Reshaping a minibinder against DinB

The target was the damage-inducible protein DinB from Ignavibacteriota, possibly just one domain of it: MLNEPDNTDALLQHLKWADAEVWKKVLALNAPEKDERITKLLYHLHQVQYAFYFLWSGLPVEIAKPESFTNLNSIAKWGFDYQNKLDEFLQSNKADEKEKLIDIPWSKFLERKTGKKVVTATLRETMFQVALHSTYHRGQINTRLRELGGEPPSVDFIIWIWLNKPNADWSYLFQP

The starting design was a minibinder of 71 residues: SIEELVKEFDNPQLIEMIIFFFSDDDDDDDEDLIEFYELALKKLEKSGSKSADTKYVISELRKALDRYRRR

The two are predicted to dock like this:
């Protein structure tokens, strides 16, 4: 019996590793919490990730508010918790139904704006969206990282492949 | 209509997602987006809700409308 790897699984495993590498560099900055721009970008990165997690799970979209985070480190732990939520979903029977249609409530605004009916995306397509959208925002975060005097990590998908697909390393969040 | 669309969104976080997905690139005078912001703001202010979600989304709607007025 053959198990074929799914390309969406690879994209989402890379996402976990890349998020951990970016956060490592952000938290190594001098006083990163003072920069509102990088804080907003990091919150937004996980905001969208959680939004799709709730949609995929058939749950109401109930995302932690920015005010509920006491500091930047608490946002990083929220990103770590997303990794666990993602793993739980990917191991579930729901994750196997790649062609199931996923209703995205905010897509109706585009329909109103353009006058064209929107096509409903599949789970597979929304998994691509999460990976691609996360990559886009990591690019913005890495640009800001350099502007703040840090060294952004090399998190291209091909680098992850060349390194033999390392697991995400969040151990830095749990050091004294 | 945009008014009927705004009535469908009972969750302030869904209004936030529209702000996020549709305003990221806009230097545009998008009349439909401006109308959405105005109607959503009116709805949330009329609700009288003091929840952190509602306060946050009201703040983000006001920021979005201010950007269009500064142009």
């Amino acid at each position: 019996m053959l198990n074929e790897p799914d390309n969406t699984d690879a994209l989402l495993q890379h996402l976990k590793w890349a998020d951990a590498e970016v956060w490592k560099k952000v938290l190594a900055l001098n006083a990163p919490e003072k920069d509102e721009r990088i804080t907003k970008l990091l919150y937004h990165l996980h905001q969208v990730q959680y939004a799709f997690y709730f949609l995929w799970s058939g749950l109401p979209v109930e995302i932690a508010k920015p005010e509920s985070f006491t500091n930047l480190n608490s946002i990083a732990k929220w990103g770590f918790d997303y990794q666990n939520k993602l793993d739980e979903f990917l191991q579930s029977n729901k994750a196997d139904e790649k062609e199931k249609l996923i209703d995205i409530p905010w897509s109706k605004f585009l329909e109103r704006k353009t006058g064209k009916k929107v096509v409903t995306a599949t789970l597979r397509e929304t998994m691509f969206q999460v990976a691609l959208h996360s990559t886009y925002h990591r690019g913005q975060i890495n640009t800001r990282l350099r502007e703040l005097g840090g060294e952004p990590p090399s998190v291209d998908f091909i680098i992850w492949i060349w390194l033999n697909k390392p697991n995400a390393d969040w151990s830095y969040l749990f050091q004294p | 209509s945009i008014e009927e669309l705004v009535k469908e969104f009972d969750n302030p976080q869904l209004i936030e997602m529209i702000i996020f997905f549709f305003s990221d690139d806009d230097d545009d005078d998008d009349e439909d987006l401006i109308e959405f912001y105005e109607l959503a703001l009116k709805k949330l202010e009329k609700s009288g809700s003091k929840s952190a979600d509602t306060k946050y989304v009201i703040s983000e709607l006001r920021k979005a409308l201010d950007r269009y007025r500064r142009r």

On one side of the site, a target helix presented Pro105, Trp106, Phe109 and Leu110, a hydrophobic patch edged by Lys108, Arg112 and Lys113. The target's His44, Gln47, Val48, Ala51 and Phe52 formed another helical surface, and its stretch from Pro60 to Glu67, much of it loop, completed the site. The binder laid its second helix across these surfaces, with further contacts from its first, third and fourth helices.

All structures and changes in binding described here were computed, not measured. Each round mutated the binder and was compared with the running best, initially the starting design. Mutations were carried forward only when they ranked better.

Round 1 tried Ile2Leu + Asp30Leu + Asp53Glu, which ranked worse. The binder's Asp30 and Asp53 had formed salt bridges with target Lys113 and Lys65, respectively. Leucine cannot pair with a charge, a plausible cost, but the mutant could not be placed reliably enough to tell.

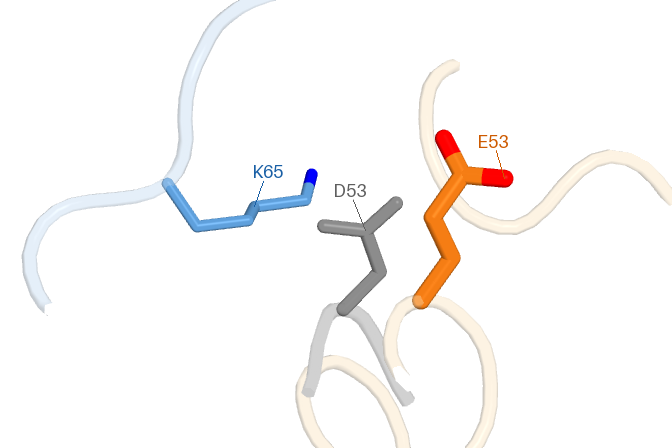
Asp53Glu beside target Lys65, with the old side chain gray, the new one orange and the target residue blue. Only one of the repeated predictions is pictured each time, with dashes for its possible hydrogen bonds; some don't hold up in repeat predictions, and the text doesn't count them.

In round 2, Asn11Phe + Met17Ile ranked far worse. Binder Met17 had rested against target Trp106, while binder Asn11 had no lasting contact. Isoleucine branches close to the backbone and may have fitted poorly where flexible methionine lay, though no dependable model of the complex emerged.

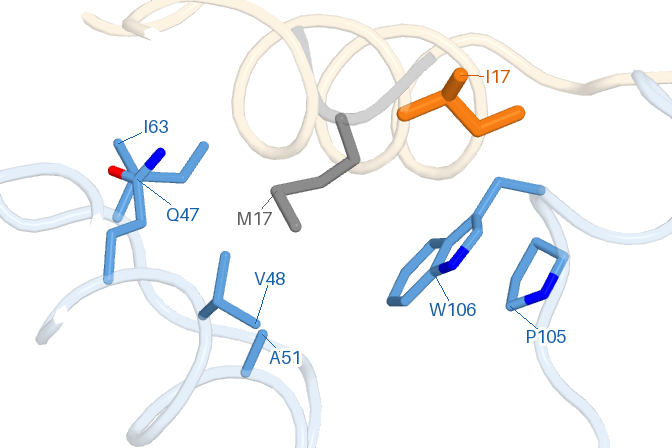
Met17Ile among target Gln47, Val48, Ala51, Ile63, Pro105 and Trp106.

Round 3, Ile2Val + Phe21Gly, was expected to hurt badly. The binder's Ile2 had only grazed target Arg112, whereas its Phe21 had sat against target Phe52 and Trp106. Glycine removes that aromatic packing and tends to weaken helices, making it the likelier cause, although the new binding position was uncertain.

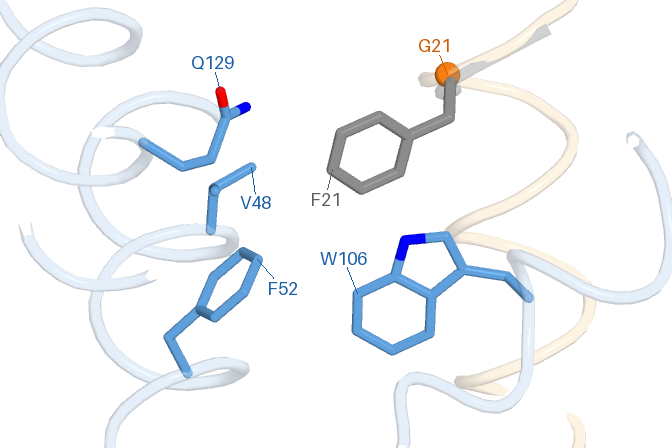
Phe21Gly with target Val48, Phe52, Trp106 and Gln129.

Ile2Gly + Glu16Phe ranked about the same in round 4. Binder position 16 exchanged a hydrogen bond to target Gln47 for packing on the same residue. The binder's Gly2 made no persistent contact, and its Leu5 lost touch with target Lys108. The hydrogen bond appeared replaceable.

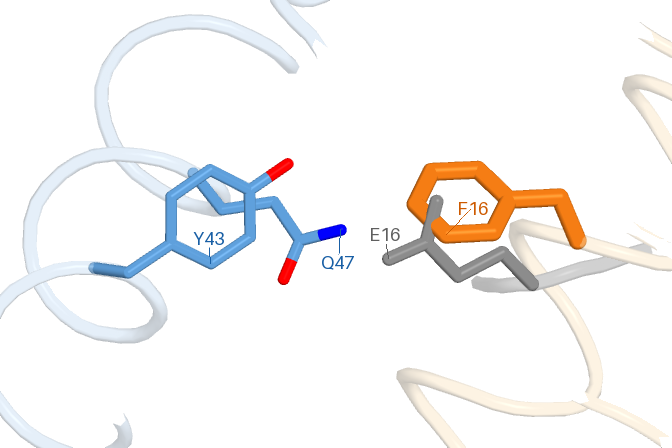
Glu16Phe beside target Tyr43 and Gln47.

Round 5 brought Leu5Tyr + Leu33Phe and ranked worse. Both leucines had touched target Phe109, with binder Leu5 also reaching target Lys108 and Arg112. The larger rings may have crowded this patch, but the modelled arrangement was too uncertain to show it.

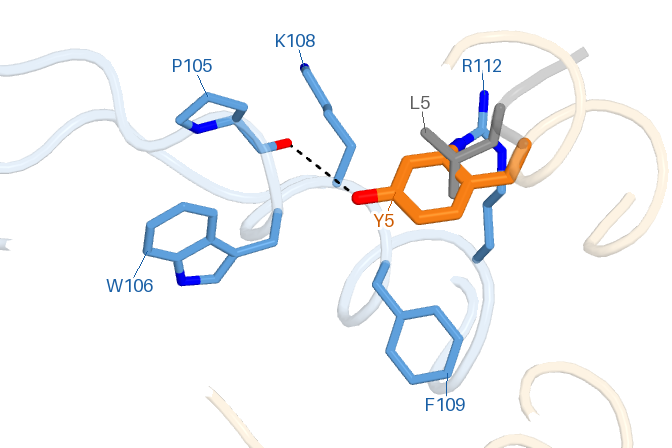
Leu5Tyr with target Pro105, Trp106, Lys108, Phe109 and Arg112.

Round 6 tried Ile19Met + Phe20Val, which ranked far better and became the running best. In the binder's second helix, Phe20 had pressed against target His44, Val48 and His133, while the smaller valine touched target Gln47 instead. Binder Met17 also gained contact with target Ile63, and binder Glu4 formed a salt bridge with target Arg112. Position 19 had no stable target contact before or after. Removing the ring may therefore have let the helix settle more comfortably, though neither mutation was tested alone.

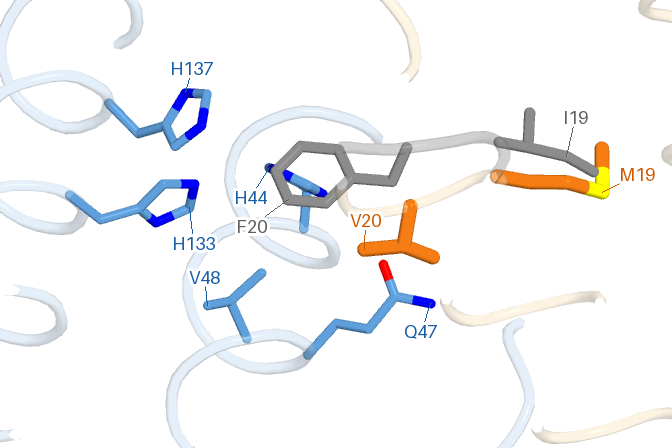
Ile19Met + Phe20Val with target His44, Gln47, Val48, His133 and His137.

In round 7, Phe21Glu + Lys46Glu was expected to hurt. Binder Phe21 had contacted target Val48, Phe52 and Trp106, and glutamate retained only Trp106. Binder position 46 stayed out of the interface. Nearby contacts shifted too, but placing a charge against hydrophobic side chains seemed the main liability.

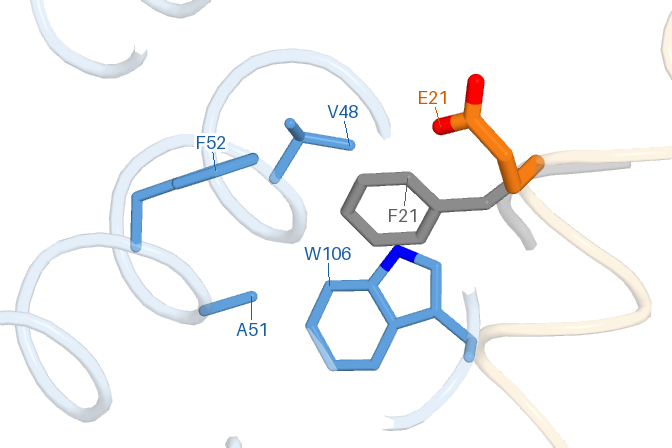
Phe21Glu facing target Val48, Ala51, Phe52 and Trp106.

Gln13Met + Glu16Leu + Ser23Gly ranked better in round 8, and all three were kept. Binder Gln13 had leaned on target Glu62, whereas methionine reached the target's hydrophobic Val61 and Ile63. Binder Leu16 merely brushed target Gln47, giving up glutamate's hydrogen bond there and its salt bridge with target Lys65. Binder position 23 remained without a regular partner. Nonpolar packing on the target loop may have outweighed the polar losses.

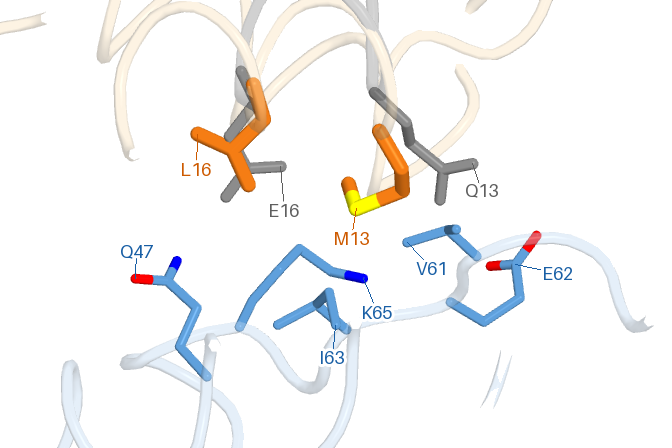
Gln13Met + Glu16Leu beside target Gln47, Val61, Glu62, Ile63 and Lys65.

Round 9 paired Glu8Tyr + Val20Leu and ranked worse. Binder position 8 traded its salt bridge with target Lys108 for packing, while binder Leu20 extended to target His44 as well as Gln47. Contacts gained elsewhere did not compensate. Either the lost charge pair or the renewed bulk near His44 could have been responsible.

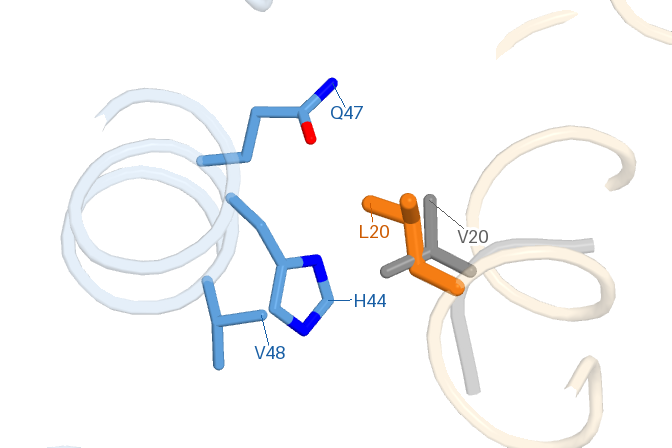
Val20Leu with target His44, Gln47 and Val48.

For round 10, Phe9Leu + Asn11Glu + Ile18Val was expected to hurt. In the running best, binder Phe9 touched target Pro105, binder Asn11 hydrogen-bonded to the backbone of target Val61, and binder Ile18 lay on target Trp106 and Phe109. None of the replacements held a contact. The binder shifted, and its Leu14 left target Pro105 and Trp106, suggesting that the original residues together had helped fix its position.

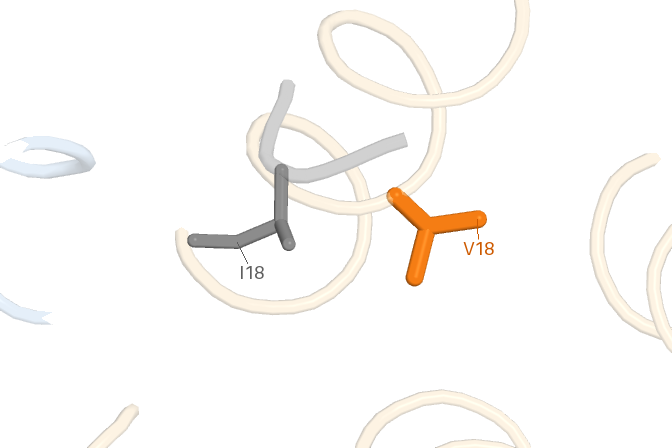
Ile18Val, with the old binder superimposed on the new pose and no target residue near enough to draw.

With Met17Leu + Val20Gln, round 11 ranked far worse. Binder Leu17 kept target Trp106 and added Ile63, while binder Gln20 touched target His44 and hydrogen-bonded to Gln47. These gains did not explain the drop, although a side chain larger than valine had again reached His44 in a poorer design.

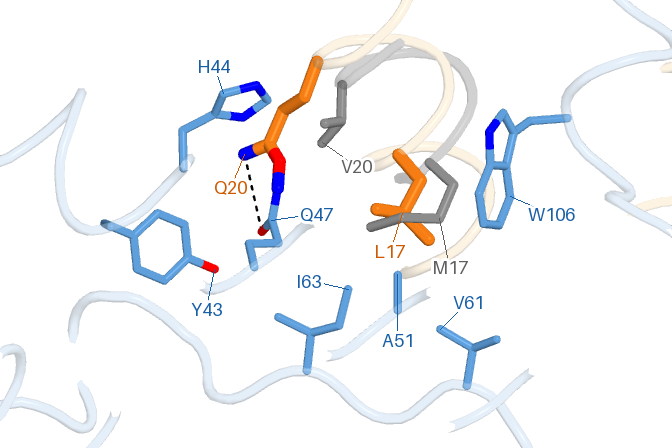
Met17Leu + Val20Gln with target residues including His44, Gln47, Ile63 and Trp106.

Round 12, Glu8Asp + Asn11Trp + Phe21Asn, ranked far worse. It altered the binder residues that supplied a salt bridge to target Lys108, a hydrogen bond to target Val61, and packing on target Val48, Phe52 and Trp106. No trustworthy pose resulted, but the outcome agreed with the earlier losses of binder Phe21.

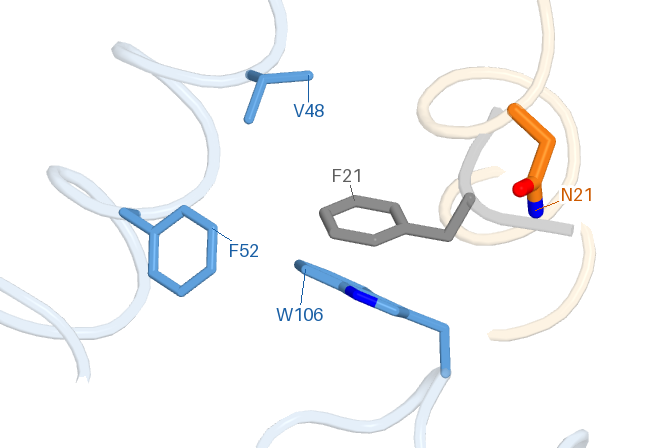
Phe21Asn beside target Val48, Phe52 and Trp106.

In round 13, Met13Asn + Asp24Asn was expected to help, and it became the running best. Binder Asn13 preserved methionine's contacts with target Val61 and Ile63, added Glu62, and hydrogen-bonded to the target's Val61 backbone and Lys65. Elsewhere, binder Met17 gained target Ala51 and binder Val20 left target Gln47. A short amide suits a loop with available backbone groups, and binder position 24 never engaged the target, so Asn13 was the more probable contributor.

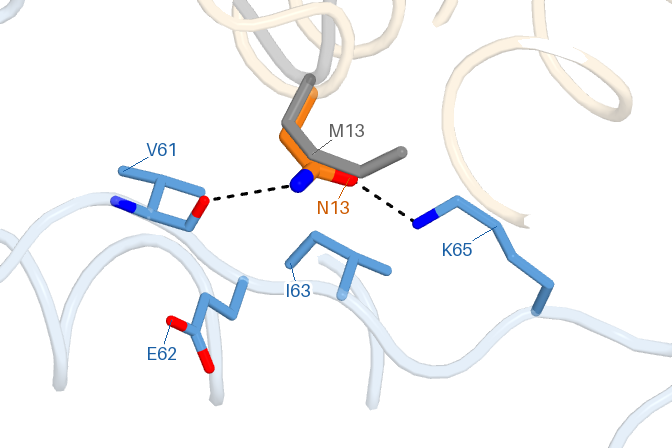
Met13Asn against target Val61, Glu62, Ile63 and Lys65.

Leu14Ile + Phe22Tyr left the ranking essentially unchanged in round 14. Binder Ile14 met the same target residues as leucine: Val61, Pro105 and Trp106. Binder Tyr22 kept target Phe109 and Leu110, and both packed against Trp106 and hydrogen-bonded to its backbone, while binder Asn13 lost target Glu62. The new bond may only have repaid the cost of taking a hydroxyl out of water.

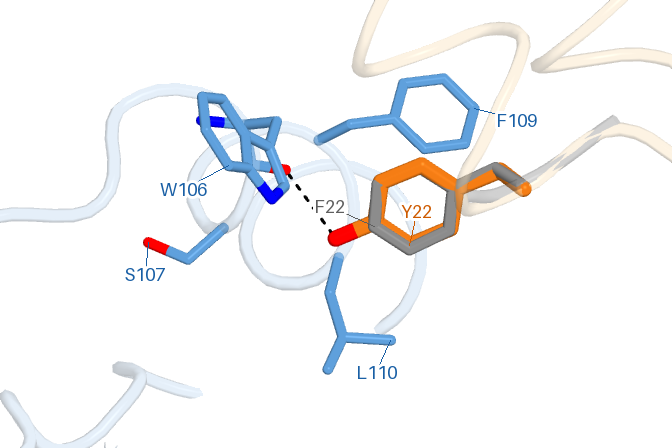
Phe22Tyr with target Trp106, Ser107, Phe109 and Leu110.

Round 15 tested Glu8Arg + Ile18Met, which ranked about level with the running best. Reversing the charge at binder position 8 moved its salt bridge from target Lys108 to Asp103, and binder Met18 still covered target Trp106 and Phe109. The binder's Met17 picked up target Gln47 and Val48 as its Phe21 lost Val48 and Phe52, so gains and losses may have cancelled.

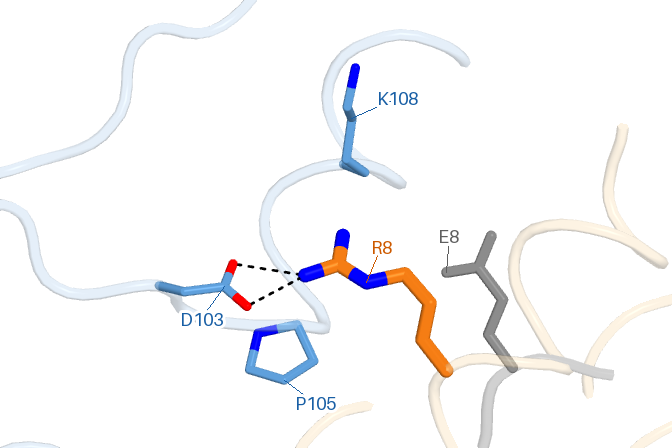
Glu8Arg near target Asp103, Pro105 and Lys108.

In round 16, Leu14Trp + Met17Phe + Ile18Trp was expected to hurt greatly. All three original binder residues had converged on target Trp106. Large rings probably overfilled that shared space, though there was no reliable structure to confirm it.

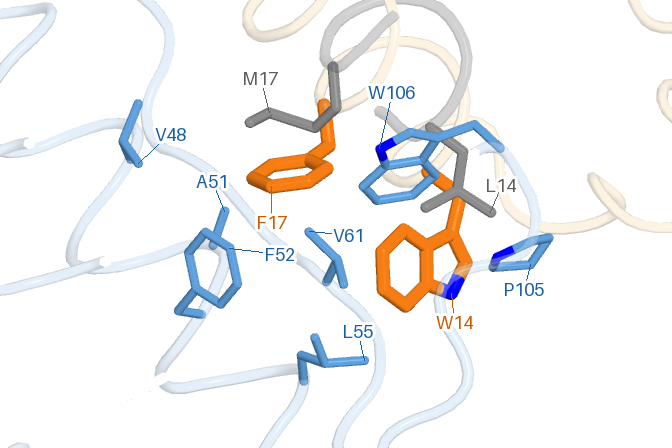
Leu14Trp + Met17Phe among target residues including Ala51, Phe52, Val61, Pro105 and Trp106.

Round 17, Leu5Met + Ala52Thr, ranked about the same. Binder Met5 lay against target Lys108 and Phe109 as leucine had, and binder Thr52 only skimmed target Lys65 and Glu67. Binder Ile2 lost its contact with target Phe109, but the interface otherwise changed little.

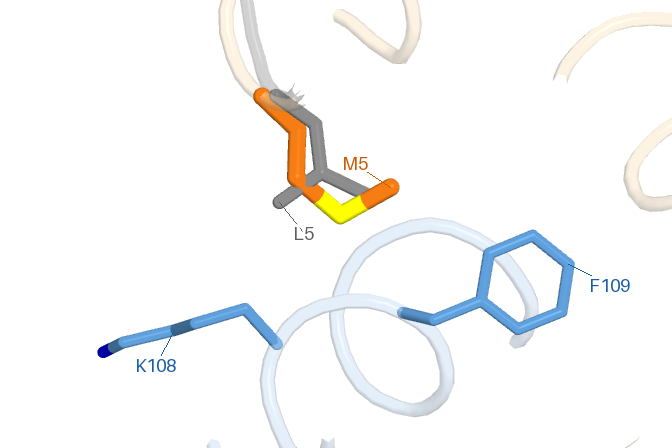
Leu5Met beside target Lys108 and Phe109.

The overall best was the design from round 13, which ranked far better than the start and had a confidently predicted interface. It carried Gln13Asn + Glu16Leu + Ile19Met + Phe20Val + Ser23Gly + Asp24Asn.

Its sequence was: SIEELVKEFDNPNLILMIMVFFGNDDDDDDEDLIEFYELALKKLEKSGSKSADTKYVISELRKALDRYRRR

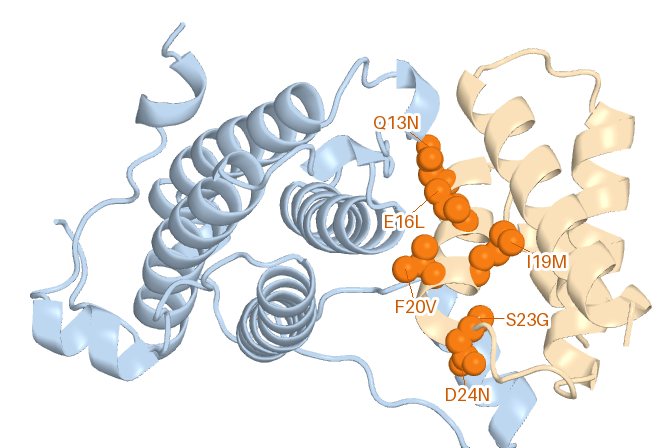
The whole final complex, with the target pale blue, the binder pale orange and the side chains that differ from the start as orange spheres.

For this target, the predictions favored a hydrophobic helix face fitted around target Trp106 and Phe109, built from binder Leu14, Met17, Ile18, Phe21 and Phe22. Every design that replaced the binder's flexible Met17 or aromatic Phe21 ranked worse, although always with other mutations present. Substitutions of similar size were tolerated at binder positions 5, 14, 18 and 22. Around this core, binder Phe9 covered target Pro105, and binder Leu5, Leu33 and Phe36 gathered on target Phe109.

At the edges, the predictions favored a small side chain such as valine at binder position 20, and asparagines at 11 and 13 to hydrogen-bond with the target loop, while binder position 16 accepted a nonpolar residue. The best design also kept acidic residues at binder positions 8, 30 and 53 opposite target lysines, though arginine at 8 found another partner. The changes to avoid, as far as these combined mutations could show, were added bulk toward target His44, glycine or polar residues at binder position 21, and several new rings crowded around target Trp106 or Phe109.